The surface this nanobody covers is a short, exposed strand, the loops at either end of it and the helices that flank it. It belongs to a STAS/SEC14 domain-containing protein from Sphingobium. The structures and binding effects here may be plausible, but they are computed, not measured.

Target sequence: MRVFSPAARGHLAFEVRERDGCVRVFGAGLWSPDEAQAHFRALEQTILKLRRERAPVRVLVNLREAAVQTAQTADLMRTWTARIYRAADRVAVVCATTLLALQIRHVANVPNLATFQDVFLAEEWIGEPDPA

Starting nanobody: EVQLVESGGGLVKPGGSLRLSCAASGFTISEALTAWFRQAPGKEREFVSAILWSGITFYARSVKGRFTISRDNAKNSLYLQMNSLRAEDTAVYYCAASEDLSVSRKAENYGYWGQGTLVTVSS

The predicted pose of the binder on its target:
Amino acid sequence: MRVFSPAARGHLAFEVRERDGCVRVFGAGLWSPDEAQAHFRALEQTILKLRRERAPVRVLVNLREAAVQTAQTADLMRTWTARIYRAADRVAVVCATTLLALQIRHVANVPNLATFQDVFLAEEWIGEPDPA
Amino acid sequence: EVQLVESGGGLVKPGGSLRLSCAASGFTISEALTAWFRQAPGKEREFVSAILWSGITFYARSVKGRFTISRDNAKNSLYLQMNSLRAEDTAVYYCAASEDLSVSRKAENYGYWGQGTLVTVSS
């Protein structure tokens, strides 16, 4: 018996790493519009708080287990990323597939964003000092 | 047909500078992930630097601050400015490209390669 996993195991979560305040997002499968909306709303509140005490913010988004999202979910991603992020913020996205990386390029409205195949490269870039 | 052609290698003394060029054809360089790798004799090919479609650049720790990757979209060309050269920078330098837009340090994730240009740093 084969079970389709991405839709049945859709998941979005994030945490803030205590030592440096880096926001770490984990995404798997396909996300419903409601799940994406709830995620981005919570993320915005967290980033607003972080920005008051340390700016600019740094976010590592691990999407190695995520599918390419539906057009409706992608529209939410476009809207929320434009609302949440500022030019000085740094966002690293780890993608397992070329199609997801293309989707991120198309929808993510984040000036300082890069996609990575390797979480270690993403971590390294996130950890670099801000430019002088 | 995708082609990458490196040039600019040569012999230079420690502390010197060289500028490598890579002319790309068969694809648009600003729409790809492009990178420089190098291979010293008897060693594995190692990542040197990459530039993403957005213009964001990445460097291996051993070259950061000394090397600068850039591109000229009008000439469809990739460059590597190498300053403060050291003996350990001696290698064949390769231009590479991937249709994947995600940065990788792993050579196996790049599908297109030039023939290489030799850089020798010697007293």

Numbering runs sequentially along each chain, with no antibody scheme. At the start, the binder's CDR3 lies against target T115, F116 and Q117 and reaches the helix carrying target T98, L102 and R105. CDR2 covers target N112, A114 and W125, while framework residues form salt bridges with target E124 and E128. Each trial is made on the running best, and only improvements are carried forward.

Trial 1 is S54→G in CDR2, which in the prediction appears to compromise binding. The serine only grazes target L113, yet with glycine the binder cannot be placed reliably. So light a contact does not explain the loss, though glycine may leave the loop too flexible.

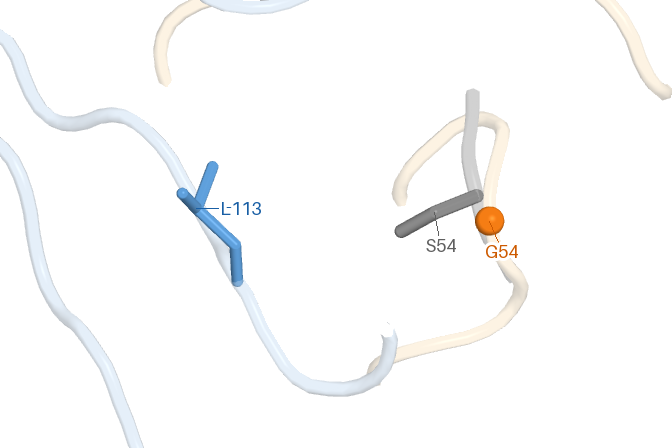
S54→G beside target L113, with the old side chain in gray, the new one in orange and target residues in blue. Here and below, any dashes link polar atoms that lie close in one sampled model; the description keeps to bonds found in a majority of the models.

Trial 2 is L101→P in CDR3. Predicted verdict: a large gain. Leucine rests against target L102 and R105 and makes a backbone hydrogen bond to target T115. Proline instead sits against A101 and L102 of the target helix, and binder E31 picks up a backbone hydrogen bond to target R105. The ring plausibly offers a compact nonpolar surface while restraining the loop. This becomes the running best.

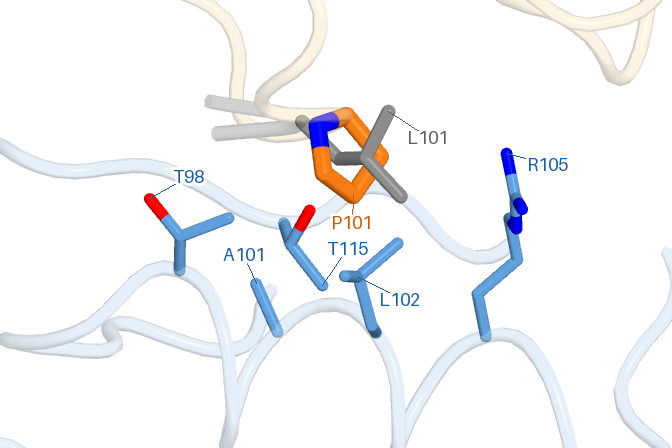
L101→P with target T98, A101, L102, R105 and T115.

With S104→G in CDR3, trial 3, the binder's modelled hold on the target loosens sharply. Both residues only brush target Q117 and L121, but the binder shifts position. Serine may matter more for the shape of the loop than for anything it touches.

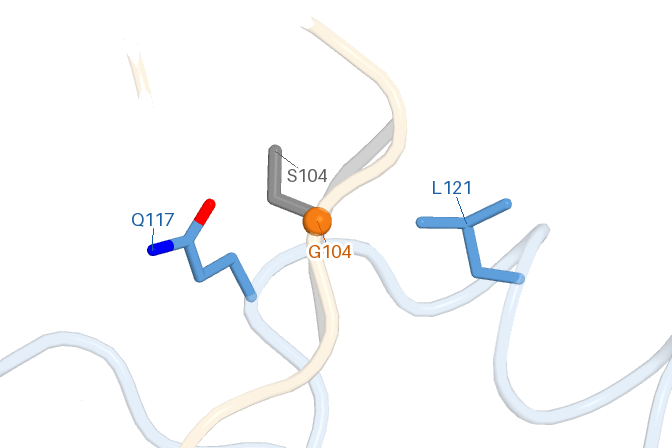
S104→G near target Q117 and L121.

Trial 4 puts L52→G and P101→L on the binder: predicted binding is far down against the running best. In CDR2, glycine gives up the leucine's packing against target A114. In CDR3, the restored leucine resumes its old contacts, and binder E31 loses its bond to target R105. Undoing the proline probably costs a good deal, but the glycine's share cannot be separated out.

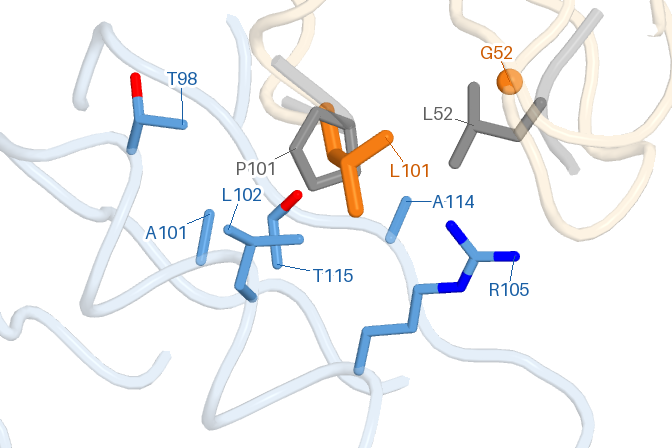
L52→G and P101→L with target A101, L102, R105, A114 and T115.

If P101→G is made, as in trial 5, binding is predicted to be much poorer. Glycine loses the packing against target A101 and L102 and merely skims target T115. A new contact between binder D100 and target L102 does not make up for it. Since both a larger and a smaller residue trail proline, its particular shape and stiffness seem to be what count.

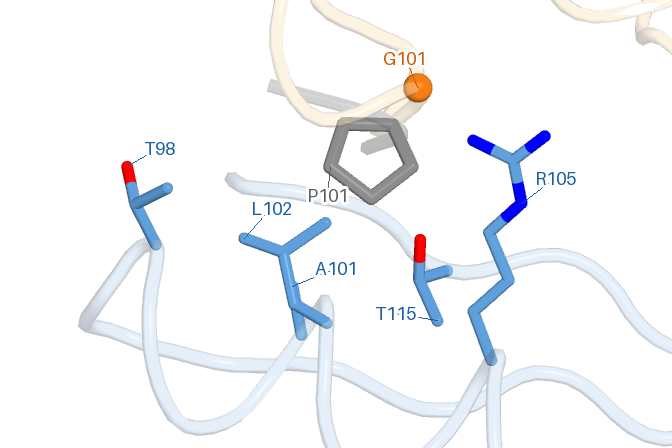
P101→G with target T98, A101, L102, R105 and T115.

Following P101→L and N109→R in trial 6, both in CDR3, the computed complex shows badly impaired binding. Arginine keeps the asparagine's hydrogen bond to target Q117 and also lies against that residue. Leucine returns to target L102, R105 and T115, while binder F58 and D100 lose their packing against target A114 and T98, respectively. Losing proline could account for the result, so this says little about the arginine alone.

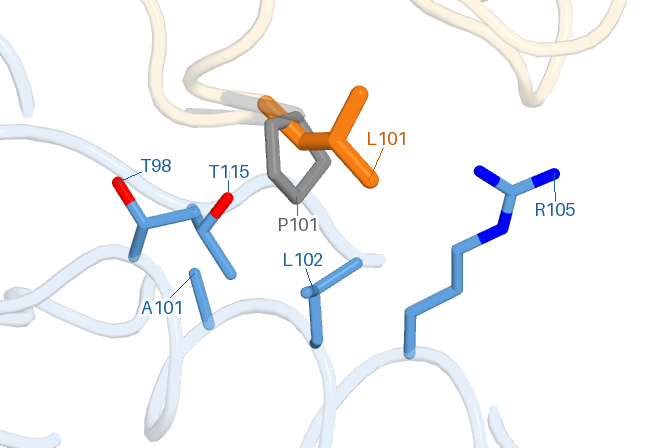
P101→L with target T98, A101, L102, R105 and T115.

Trial 7 is D100→T in CDR3, and by the calculation it appears to weaken binding. Aspartate hydrogen-bonds to target T98 and Q117, whereas threonine retains only the packing against T98. The carboxylate seems to link two polar partners in a way that a single hydroxyl on a shorter side chain cannot.

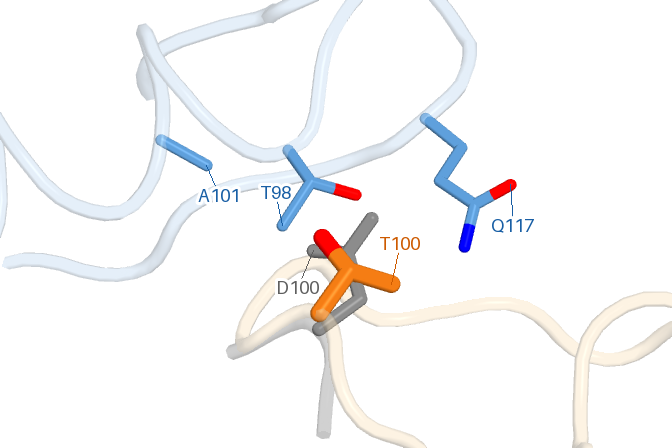
D100→T with target T98, A101 and Q117.

Trial 8 is S54→T. Computed verdict: neutral. Threonine keeps a hydroxyl and the faint contact with target L113, and adds an equally faint one with target P111. The extra methyl group seems to be tolerated without contributing much, so the running best keeps serine.

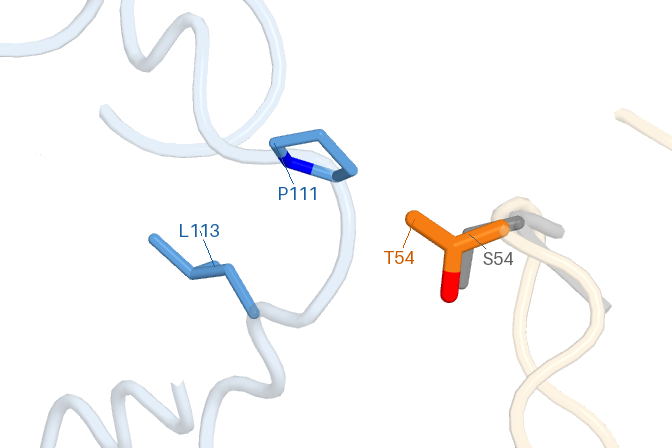
S54→T near target P111 and L113.

With S54→Y in trial 9, the predicted hold on the target loosens. For all its size, tyrosine makes no more than the glancing contact with target L113 that serine does. The contacts offer no clear cause, although a bulky ring may be awkward in this part of CDR2.

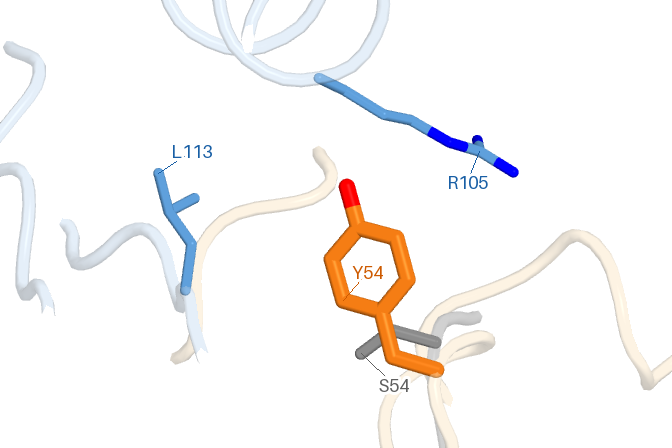
S54→Y near target R105 and L113.

Trial 10 puts S104→M on the binder: modelled binding falls far below the running best. Serine lies lightly against target Q117 and L121, and the methionine variant has no trustworthy placement from which to read contacts. Taken with the glycine result, this suggests that the loop depends on a small polar side chain here.

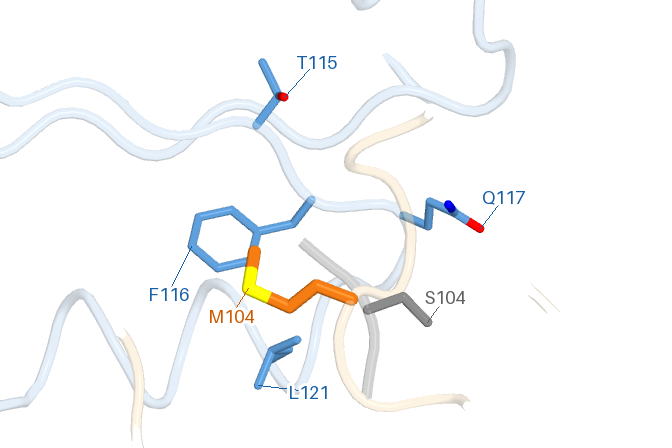
S104→M, laid onto the earlier design's pose, with target T115, F116, Q117 and L121.

If S102→F is made in CDR3, as in trial 11, binding is expected to be poorer. Serine hydrogen-bonds to target T115 and nestles against T115 and F116. Phenylalanine spreads further, onto target C95, T97, T98, A101 and Q117, but has no hydroxyl for that bond. Binder D100 also loses its bond and packing with target T98, and binder F58 comes off target A114. The added surface apparently does not repay the disturbed polar contacts.

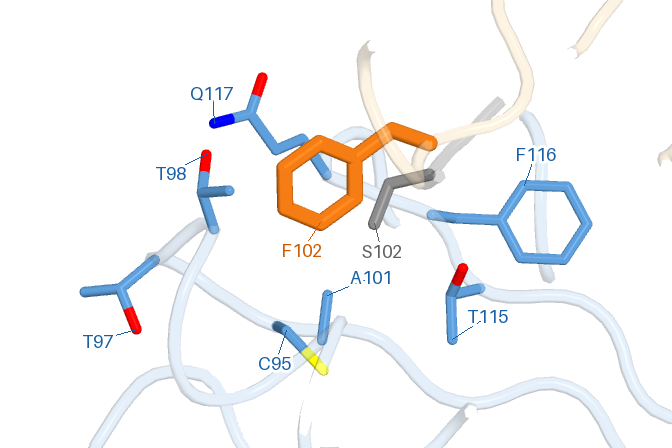
S102→F among target C95, T97, T98, A101, T115, F116 and Q117.

Following L52→N in CDR2 and K106→R in CDR3, trial 12, the modelled complex shows improved binding. Leucine's packing against target A114 gives way to light contact between asparagine and target L113 and A114, and binder W53 now settles against L113. Neither lysine nor arginine at binder position 106 touches the target consistently. The visible changes are in CDR2, but neither swap is tested alone, so the credit stays with the pair. Both enter the running best.

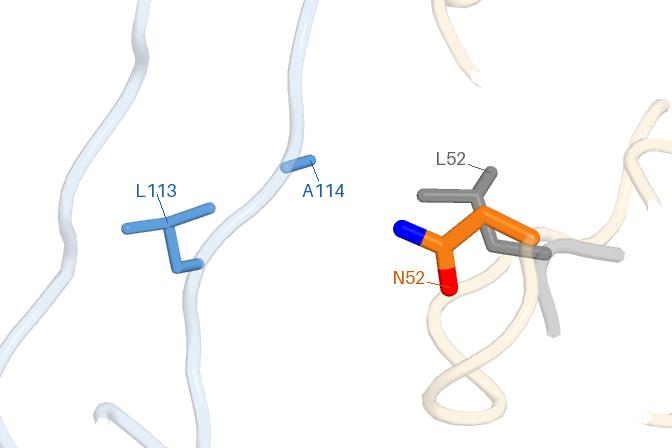
L52→N beside target L113 and A114.

Trial 13 combines E31→M in CDR1 with D100→R, and in the prediction the pair appears to compromise binding severely. Beforehand, binder E31 has a backbone hydrogen bond to target R105, and binder D100 bonds to target T98 and Q117. Afterwards, no dependable binding arrangement emerges. A long, positive arginine seems a poor substitute for that aspartate, but the methionine may contribute too.

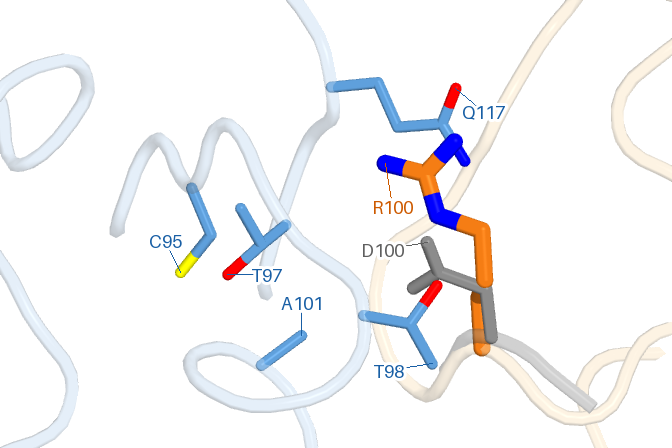
D100→R, laid onto the earlier design's pose, with target C95, T97, T98, A101 and Q117.

Trial 14 is S54→N. Predicted verdict: a gain. Where serine only brushes target P111 and L113, asparagine rests against P111 and hydrogen-bonds to the backbone of target V110 and L113. Binder W53 gains contact with target T115, although binder P101 loses a backbone bond that it makes to T115 in the preceding design. An amide can both donate and accept hydrogen bonds, and it seems to have a reach and geometry that glycine, serine, threonine and tyrosine lack here. The swap is carried forward.

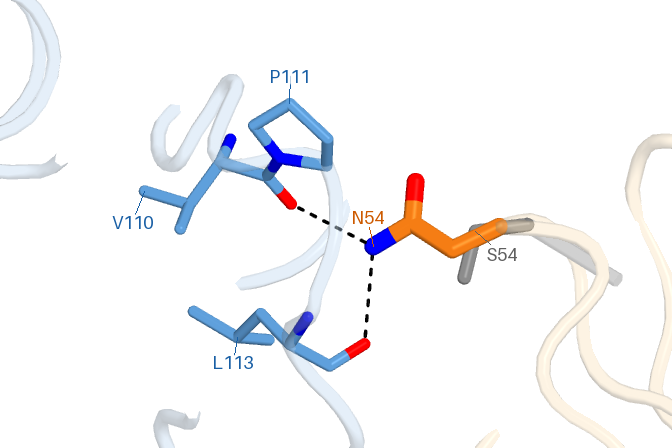
S54→N with target V110, P111 and L113.

With I56→P in CDR2, trial 15, the computed hold on the target slackens. Isoleucine lies against target N112, L113 and W125, and proline keeps N112 and W125 but misses L113. Binder W53 comes away from target L113 and T115, while binder F58 regains target A114. Proline's shorter reach or constrained backbone may unsettle the neighbouring tryptophan.

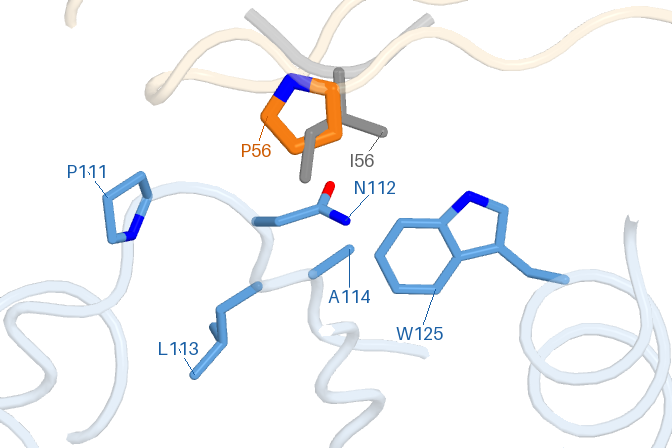
I56→P with target P111, N112, L113, A114 and W125.

Trial 16 puts I56→R on the binder: predicted binding is down against the running best. Arginine hydrogen-bonds to target N112 and stays against target W125, but it too gives up target L113. Binder W53 loses target T115, and binder N54 loses its bond to target V110. Binder F58 and P101 recover contacts with target A114 and T115, respectively, which is apparently not enough. A branched nonpolar side chain seems to seat CDR2 better.

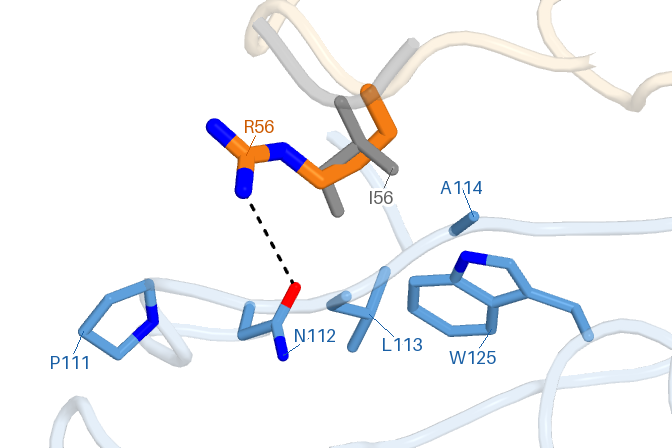
I56→R with target P111, N112, L113, A114 and W125.

If S102→F is made on the current running best, as in trial 17, binding is expected to be far poorer. The ring covers the same broad patch as before, at the cost of serine's side-chain and backbone hydrogen bonds to target T115. Binder P101 gains a backbone bond to T115, but binder D100 loses its bond to target Q117 and its packing against target T98, and binder I56 leaves target L113. In both backgrounds, the bulk seems to disrupt the aspartate's contacts.

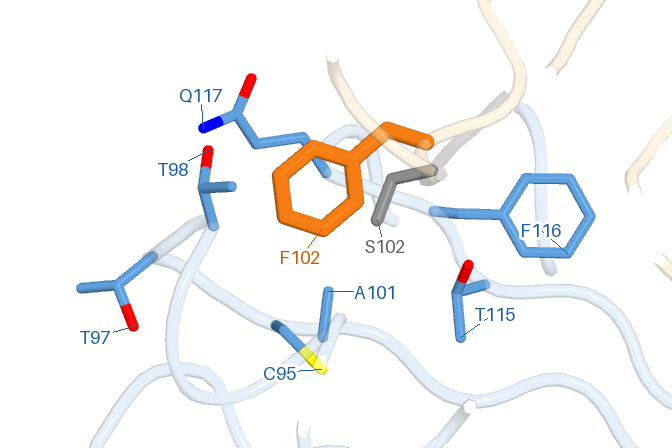
S102→F with target C95, T97, T98, A101, T115, F116 and Q117.

The best design overall is the one from trial 14, carrying L52→N, S54→N, L101→P and K106→R. It is predicted to bind far better than the start, and its interface is modelled with confidence.

Final nanobody: EVQLVESGGGLVKPGGSLRLSCAASGFTISEALTAWFRQAPGKEREFVSAINWNGITFYARSVKGRFTISRDNAKNSLYLQMNSLRAEDTAVYYCAASEDPSVSRRAENYGYWGQGTLVTVSS

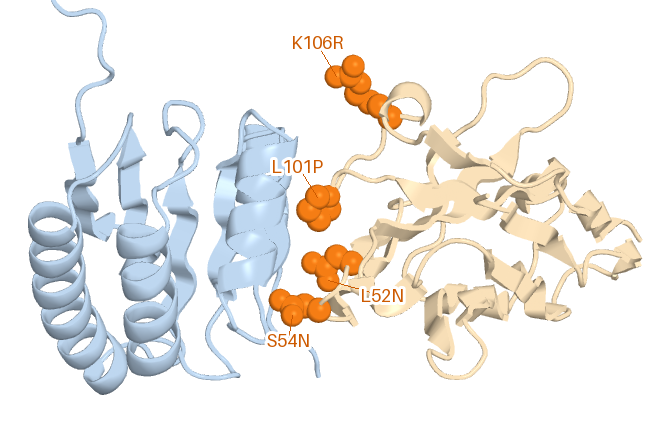
The whole final complex, with the target in pale blue, the binder in pale orange and the side chains that differ from the start as orange spheres.

For this target, the predictions favor a compact CDR3 with well-placed polar groups. That means aspartate at binder position 100 to link target T98 and Q117, proline at 101 against target A101 and L102, and serine at 102 to bond with target T115. Serine is also preferred at binder position 104, despite touching little. In CDR2, they favor asparagine at 54 for the backbone of target V110 and L113, and isoleucine at 56 against target N112, L113 and W125. Binder N52 also bonds to the target L113 backbone in the final model, though its predicted benefit is seen only together with binder R106.

Other parts of the modelled interface are never varied. Binder W53 and F58 supply aromatic packing, binder V103 pairs backbone to backbone with target T115, and binder K64 and R105 form salt bridges with target E128 and E124, respectively. On the binder, the predictions argue against glycine at 54, 101 or 104, bulky side chains at 54, 102 or 104, proline or arginine at 56, and swaps that add contact area at the expense of the hydrogen bonds around target T98, T115 and Q117.